Tuning a minibinder against an HxlR-type helix-turn-helix protein

The target, an HTH hxlR-type domain-containing protein from Bacillales: MTSSPTTKHPDISLASCGYSRVLEIISNKWTSLVIYALENGSIRYGEMGRRIEGISKKMLTQTVRKLERDGLVQRHITPTVPPAVEYSLTPLGESLLLPMKELRQWARAHYASVEASRTAYDLANEKDSQSSTN

The starting binder, 82 residues long: SVLQEVLREFIELYKGKDEQPVQFLEGTLKWAEQFERKKGRNVTIEDFKEYEKMVLEDLSLNDQKVLRKLFKEVLKEFKKRQ

The two are predicted to dock like this:
Amino acid sequence: MTSSPTTKHPDISLASCGYSRVLEIISNKWTSLVIYALENGSIRYGEMGRRIEGISKKMLTQTVRKLERDGLVQRHITPTVPPAVEYSLTPLGESLLLPMKELRQWARAHYASVEASRTAYDLANEKDSQSSTN
Amino acid sequence: SVLQEVLREFIELYKGKDEQPVQFLEGTLKWAEQFERKKGRNVTIEDFKEYEKMVLEDLSLNDQKVLRKLFKEVLKEFKKRQ
């Protein structure tokens, strides 16, 4: 019942919905940081660990494995001495950079406004609540 | 040297079956060749263990687990031929 390539009402009601799964990926702090670390080319596992401040080796391992499983990151052994493992974005992973950048740019531009609104709402409701109980 | 012979044998064991062990083993063979040329002596068990530590520190935990298993088998054969 969906129109072909110009569909304006994707099916996002399902628990296994692709949109929901992708949103899960990009909302994870470590996942997004790894993807950004790889935006300019492949880097070594250890270098990723140094560039992503605060990430544990366990968390980095889990993150790259998840991204590899999802086809967003690829892993290869370099022929250096000693050999090393490097990670890079797949074409699919690269295609995710623009949507993620757009969301990050929106957040950068507008999150102060979101925060101000939340603060004002909370203050107004707290005053009403206190007034109500007086 | 004994380590180089062991490494060549393990490379042949995995060749055509699993490319990842071959890649690590080939890199290790190159390291052993360079080490022995530069030091003027054969790689010892202690030298190999230091090399292993250096390689593992730059790997994910999953890759560390796999490589420790591979290097344990190499080390076992290396020790056997000492």
């Amino acid at each position: 019942m969906t129109s072909s390539p110009t569909t304006k009402h994707p099916d996002i009601s399902l628990a296994s919905c692709g949109y929901s799964r992708v949103l899960e990926i990009i909302s994870n702090k470590w996942t997004s940081l790894v993807i950004y670390a790889l935006e300019n080319g492949s880097i070594r596992y250890g270098e990723m660990g140094r560039r992503i401040e605060g990430i544990s080796k366990k968390m980095l391992t889990q993150t790259v494995r998840k991204l590899e499983r999802d086809g967003l990151v690829q892993r290869h052994i370099t022929p250096t001495v000693p050999p090393a493992v490097e990670y890079s974005l797949t074409p699919l992973g690269e295609s995710l950079l623009l949507p993620m950048k757009e969301l990050r740019q929106w957040a950068r531009a507008h999150y102060a406004s979101v925060e101000a609104s939340r603060t004002a709402y909370d203050l107004a409701n707290e005053k009403d609540s206190q007034s109500s109980t007086n | 040297s004994v380590l180089q012979e062991v490494l060549r044998e393990f490379i042949e064991l995995y060749k055509g079956k699993d490319e990842q062990p071959v890649q690590f083993l080939e890199g290790t063979l190159k390291w052993a060749e360079q080490f022995e040329r530069k030091k003027g002596r054969n790689v010892t068990i202690e030298d190999f263990k230091e090399y292993e530590k250096m390689v593992l520190e730059d790997l994910s935990l999953n890759d560390q687990k796999v490589l420790r298993k591979l290097f344990k088998e190499v080390l076992k054969e290396f020790k056997k031929r000492q």

The binder's second, third and fourth helices face a site with two characters. Target I77, P79, V81, P82, P83 and V85 form a nonpolar stretch of strand and loop, while target R44, K57, K58, R65 and R75 supply positive charge. All structures and binding outcomes here are computer predictions, not measurements. Each candidate edits the working design, the best binder so far.

1. Q: Binder Q20 hydrogen-bonds to target R75 and touches I77, while D63 forms a salt bridge with that arginine. Binder T28 grazes target P83, and Q34 rests on V81. Would Q20->W + T28->V + Q34->V + D63->L be expected to raise or lower binding? A: Lower it, most likely, and by a lot. No reliable bound arrangement emerges. Replacing both polar partners of target R75 with hydrophobic residues is a plausible cause, though no edit is tested alone.

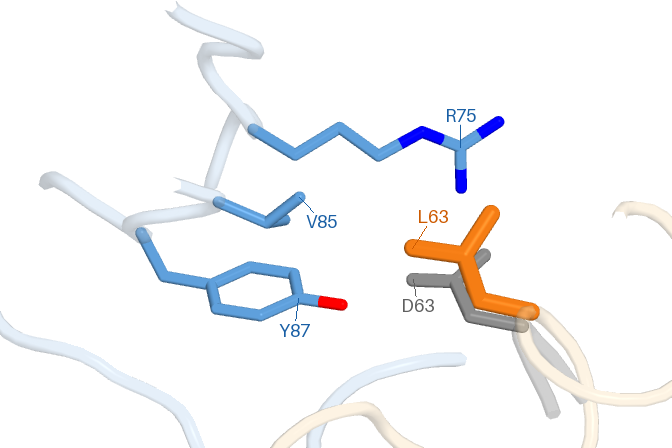
D63->L near target R75, V85 and Y87, with the old side chain gray, the new one orange and target residues blue. Dashes in these pictures mark polar contacts in a single prediction; the discussion ignores those that don't recur across predictions.

2. Q: Besides Q20's hold on target R75, binder K30 brushes target P79 and V81, loop residue L59 lies on V85, and L61 meets target K57, K58 and T61. After Q20->D + K30->M + L59->P + L61->Y, is the binder predicted to attach better? A: No, far less well, and its placement is uncertain. Proline may distort the loop, or tyrosine may crowd its neighbours, but the four edits cannot be separated.

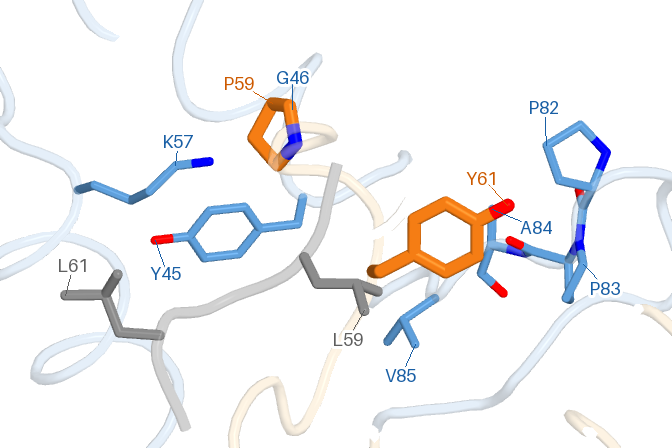
L61->Y and L59->P near target Y45, K57 and V85, with the variant laid onto the earlier design's pose.

3. Q: In the binder's third helix, L56 has no lasting target contact, while D58 pairs with target R44 and hydrogen-bonds to the backbone of G46. Is L56->F + D58->N predicted to be at least as good as the working design? A: No, it falls short. F56 finds no partner, and N58 only skims target Y45, G46 and R50. Neutral asparagine cannot keep the salt bridge, which probably explains the decline.

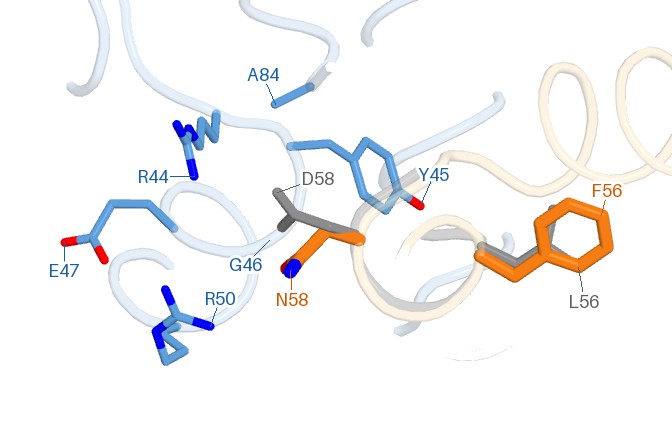
D58->N and L56->F near target R44, Y45, G46 and R50.

4. Q: Binder M54 touches target P82, L59 touches V85, S60 touches Y45 and T61, and N62 touches T61 and R65. Is M54->E + L59->I + S60->D + N62->Y expected to disrupt association? A: No, it is about unchanged. E54 and I59 keep the old contacts. D60 adds a salt bridge to target R65 and a hydrogen bond to Y87, while Y62 retains only R65. Binder D63 also reaches target R65, and Y51 reaches P83. These extra contacts bring no clear benefit, perhaps because hidden costs offset them.

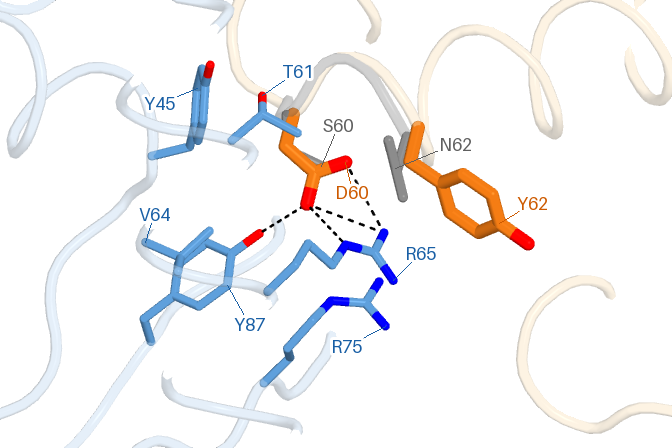
S60->D and N62->Y near target Y45, T61, R65 and Y87.

5. Q: Binder L61, at the start of the fourth helix, nestles against target K57, K58 and T61, and its backbone hydrogen-bonds to T61. Is L61->M harmful or helpful to predicted binding? A: Neither, apparently. Methionine keeps these contacts, and binder L59 gains a backbone hydrogen bond to target K57. Either flexible hydrophobic side chain seems to fit, and the working design keeps leucine.

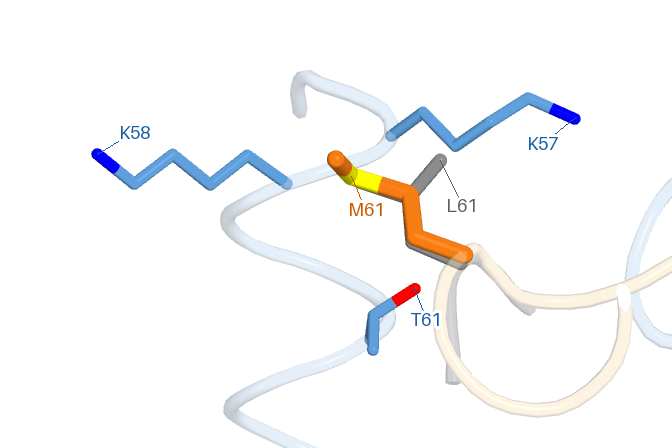
L61->M beside target K57, K58 and T61.

6. Q: Binder Q20, in the second helix, hydrogen-bonds to target R75 and leans on I77. Would Q20->E be expected to raise or lower binding? A: Raise it, most likely, and this becomes the working design. E20 still touches target I77 and now forms a salt bridge with R75. Glutamate seems to help by adding charge while preserving glutamine's reach. The aspartate in candidate 2 is shorter, though its companion edits obscure whether that matters.

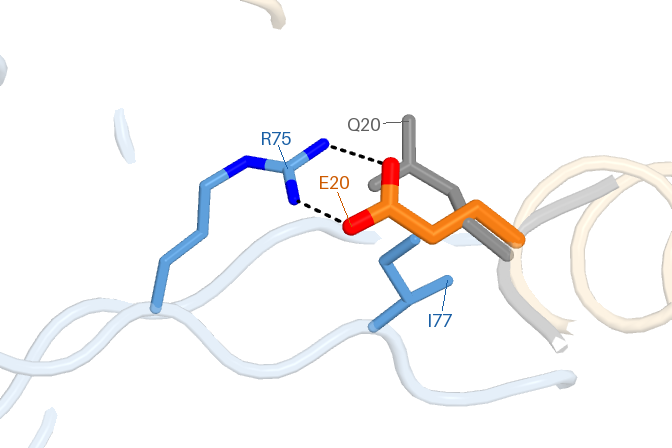
Q20->E beside target R75 and I77.

7. Q: The backbone of binder E57 hydrogen-bonds to target K57, and binder D63 pairs with target R75. After E57->K + D63->K, is the binder predicted to attach better? A: No, much less well, with no dependable docking position. Both edits turn a negative charge positive beside a basic target residue, so repulsion is a likely cause.

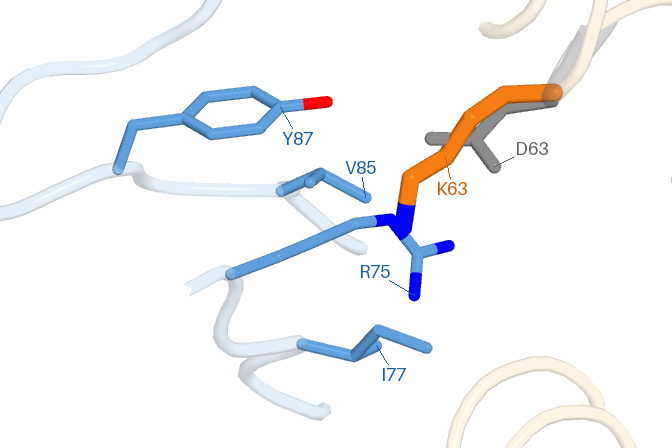
D63->K near target R75, I77, V85 and Y87, with the variant laid onto the earlier design's pose.

8. Q: Binder Y51, in the third helix, now covers target P82 and P83, and binder E57 has its backbone bond to target K57. Is Y51->N + E57->L predicted at least to match the working design? A: No, it falls far short. N51 hardly reaches target P82, binder L57 only grazes target K57, and binder M54 loses P82. Aromatic rings stack well on prolines, so removing this one may loosen the whole patch, although the second edit could contribute.

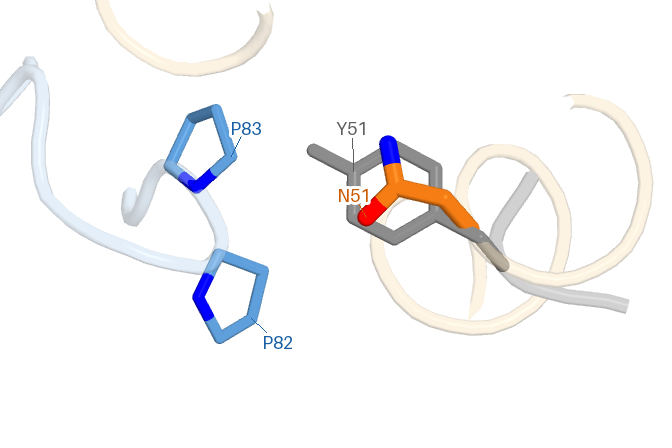
Y51->N beside target P82 and P83.

9. Q: Binder T28 lightly brushes target P83, and binder N62 sits against target T61 and R65. Is T28->S + N62->D expected to disrupt association? A: No, it is promoted, and both edits enter the working design. S28 remains marginal, whereas D62 keeps target T61 and forms a salt bridge with R65. That charge pair is the likelier source of the gain, though it is not isolated.

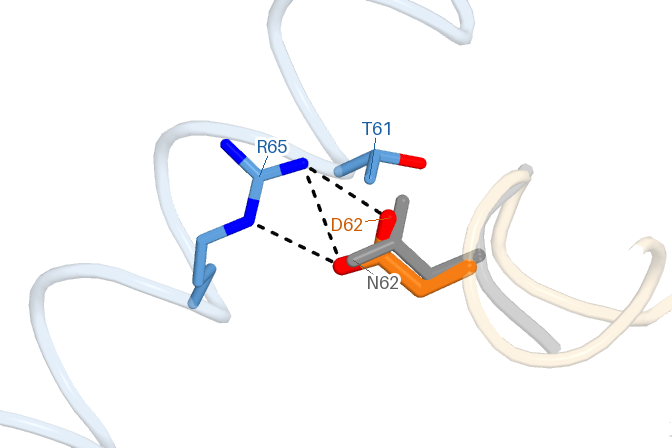
N62->D beside target T61 and R65.

10. Q: Binder Q23 touches target I77, and Y51 covers P82 and P83. Binder E26 has no regular partner, and Q64 scarcely reaches target K57. Is Q23->K + E26->I + Y51->F + Q64->E harmful or helpful to predicted binding? A: Helpful, apparently, and all four are carried forward. K23 and F51 keep the old contacts, I26 settles on target P79, and E64 forms a salt bridge with target K57. Binder V55 gains target P83, the backbone bond to target K57 shifts from binder E57 to L56, and binder D62 leaves target T61. The added nonpolar contact and charge pair may share the credit.

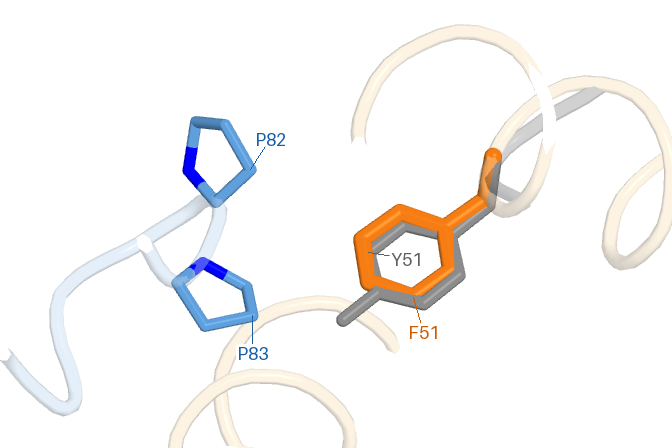
Y51->F beside target P82 and P83.

11. Q: Binder K23 touches target I77, I26 touches P79, and D62 pairs with R65. Binder L59 rests on target V85, with a backbone bond to K57. Would K23->Q + I26->K + L59->I + D62->Y be expected to raise or lower binding? A: Lower it sharply, most likely. Q23 and I59 preserve their contacts, but K26 nearly loses target P79, and Y62 meets R65 without a salt bridge. Those two losses are the likely causes. Candidate 4 tolerates Y62, but there it replaces a neutral residue and D60 pairs with target R65.

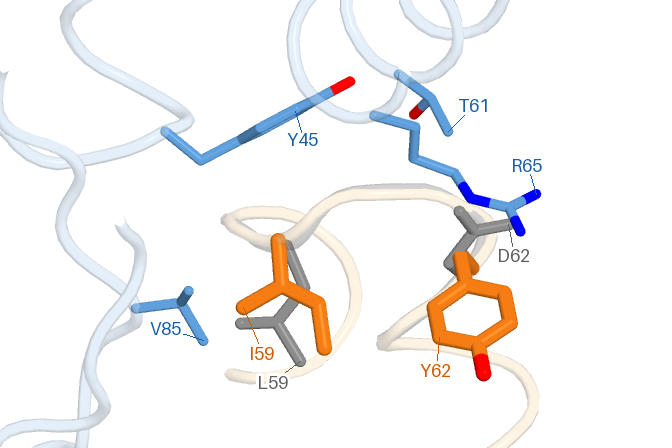
L59->I and D62->Y near target Y45, T61, R65 and V85.

12. Q: Binder F10, in the first helix, makes no consistent contact with the target. After F10->K, is the binder predicted to attach better? A: No, about as before, so the edit is not kept. K10 also stays clear of the target, which probably explains why such a different side chain matters so little to the interface.

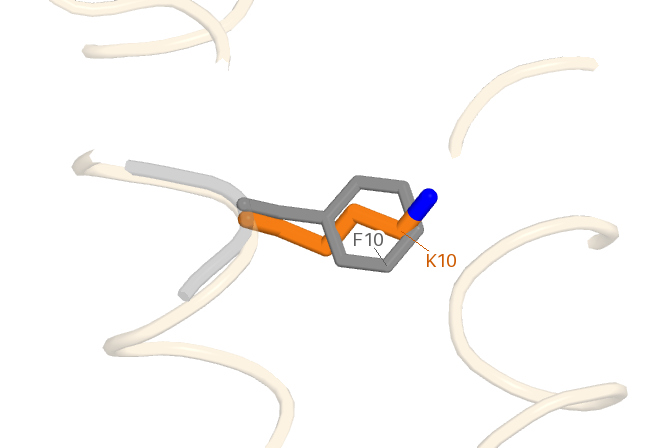
F10->K, with no target residue close enough to be drawn.

13. Q: Like F10, binder L67 in the fourth helix has no steady target partner. Is F10->K + L67->A predicted to be at least as good as the working design? A: Yes, it roughly matches it, but does not replace it. Neither new residue engages the target. Binder F24 slips off target V85, a loss that seems tolerable here.

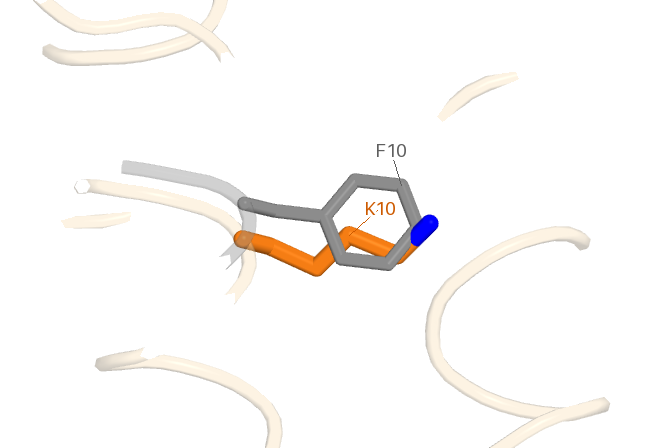
F10->K, with no target residue near enough to show.

14. Q: Binder K79, late in the fourth helix, has no persistent target contact. Is K79->E expected to disrupt association? A: No, it is essentially unaffected, and the working design stands. E79 finds no partner either, suggesting that added negative charge needs a basic residue within reach to help.

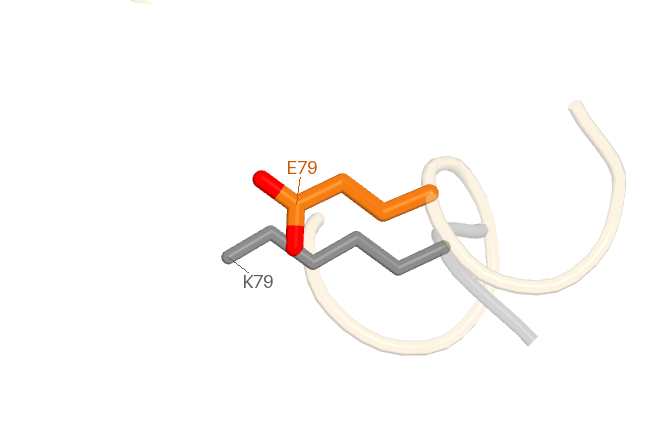
K79->E, with no target residue within drawing range.

15. Q: Binder N42 lies in a loop and makes no stable target contact. Is N42->D harmful or helpful to predicted binding? A: Neither, apparently, and it is set aside. This is the same substitution made at position 62 in candidate 9, but D42 has no target arginine to pair with.

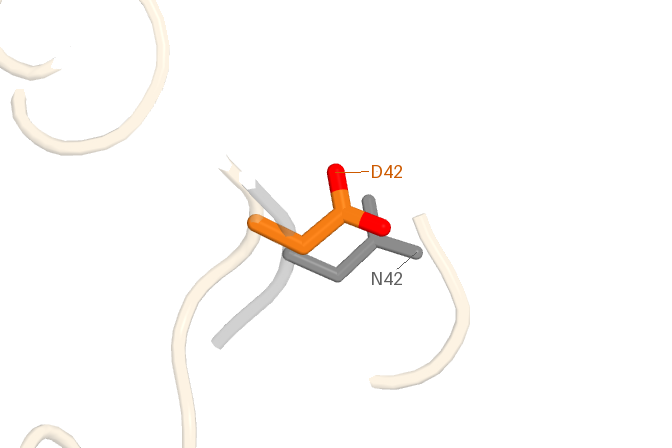
N42->D, with no target residue close enough to appear.

16. Q: Binder F51 covers target P82 and P83, and binder D62 pairs with target R65. Would F51->L + D62->A be expected to raise or lower binding? A: Lower it greatly, most likely. L51 only brushes target P82, and binder M54 loses that proline, as in candidate 8. A62 touches target R65 but cannot form a salt bridge. The missing ring and the missing charge may both contribute.

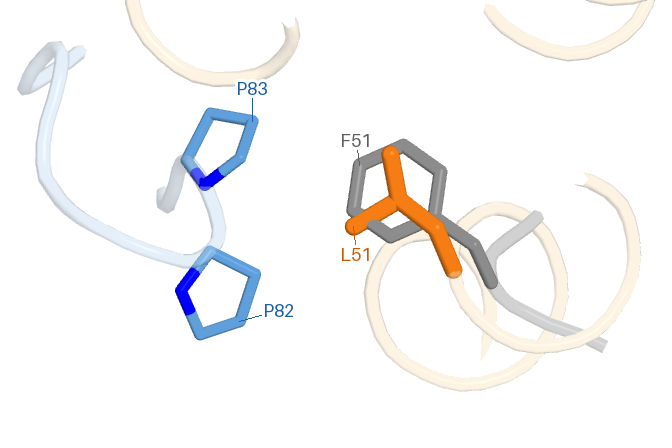
F51->L beside target P82 and P83.

The best design overall is candidate 10, predicted to bind far better than the start, with a confidently modelled interface. It carries Q20->E + Q23->K + E26->I + T28->S + Y51->F + N62->D + Q64->E.

Its sequence: SVLQEVLREFIELYKGKDEEPVKFLIGSLKWAEQFERKKGRNVTIEDFKEFEKMVLEDLSLDDEKVLRKLFKEVLKEFKKRQ

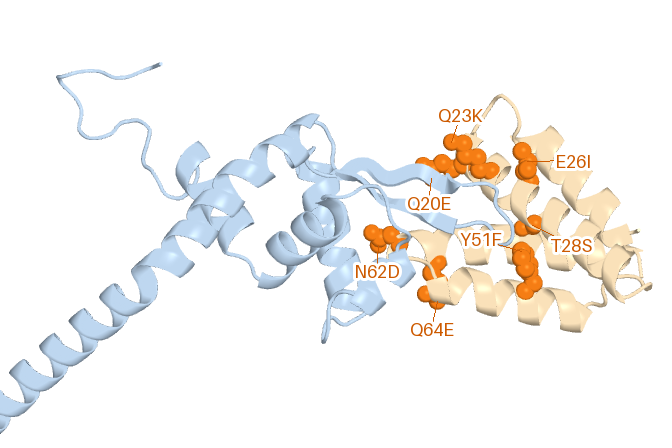
The whole final complex, with the target pale blue, the binder pale orange and side chains that differ from the start as orange spheres.

The predictions favor acids placed directly opposite the target's basic residues: binder E20 and D63 at target R75, D58 at R44, D62 at R65, and E64 at K57. Only E20's benefit is isolated by a single edit, and candidate 4 shows that more salt bridges need not improve a design.

They also favor nonpolar cover for the target's proline-rich loop and flanking strands. That means an aromatic ring at binder position 51 over target P82 and P83, supported by M54 and V55, with binder I26 on target P79, W31 on V81, and F24 and L59 on V85. Binder position 61 accepts leucine or methionine against target K57, K58 and T61.

Avoid neutralizing or reversing the paired acids, or removing the ring at position 51, since every candidate that does so is predicted to bind worse, though always with other edits present. Expect little from the edits tried away from the interface, at binder positions 10, 42, 67 and 79.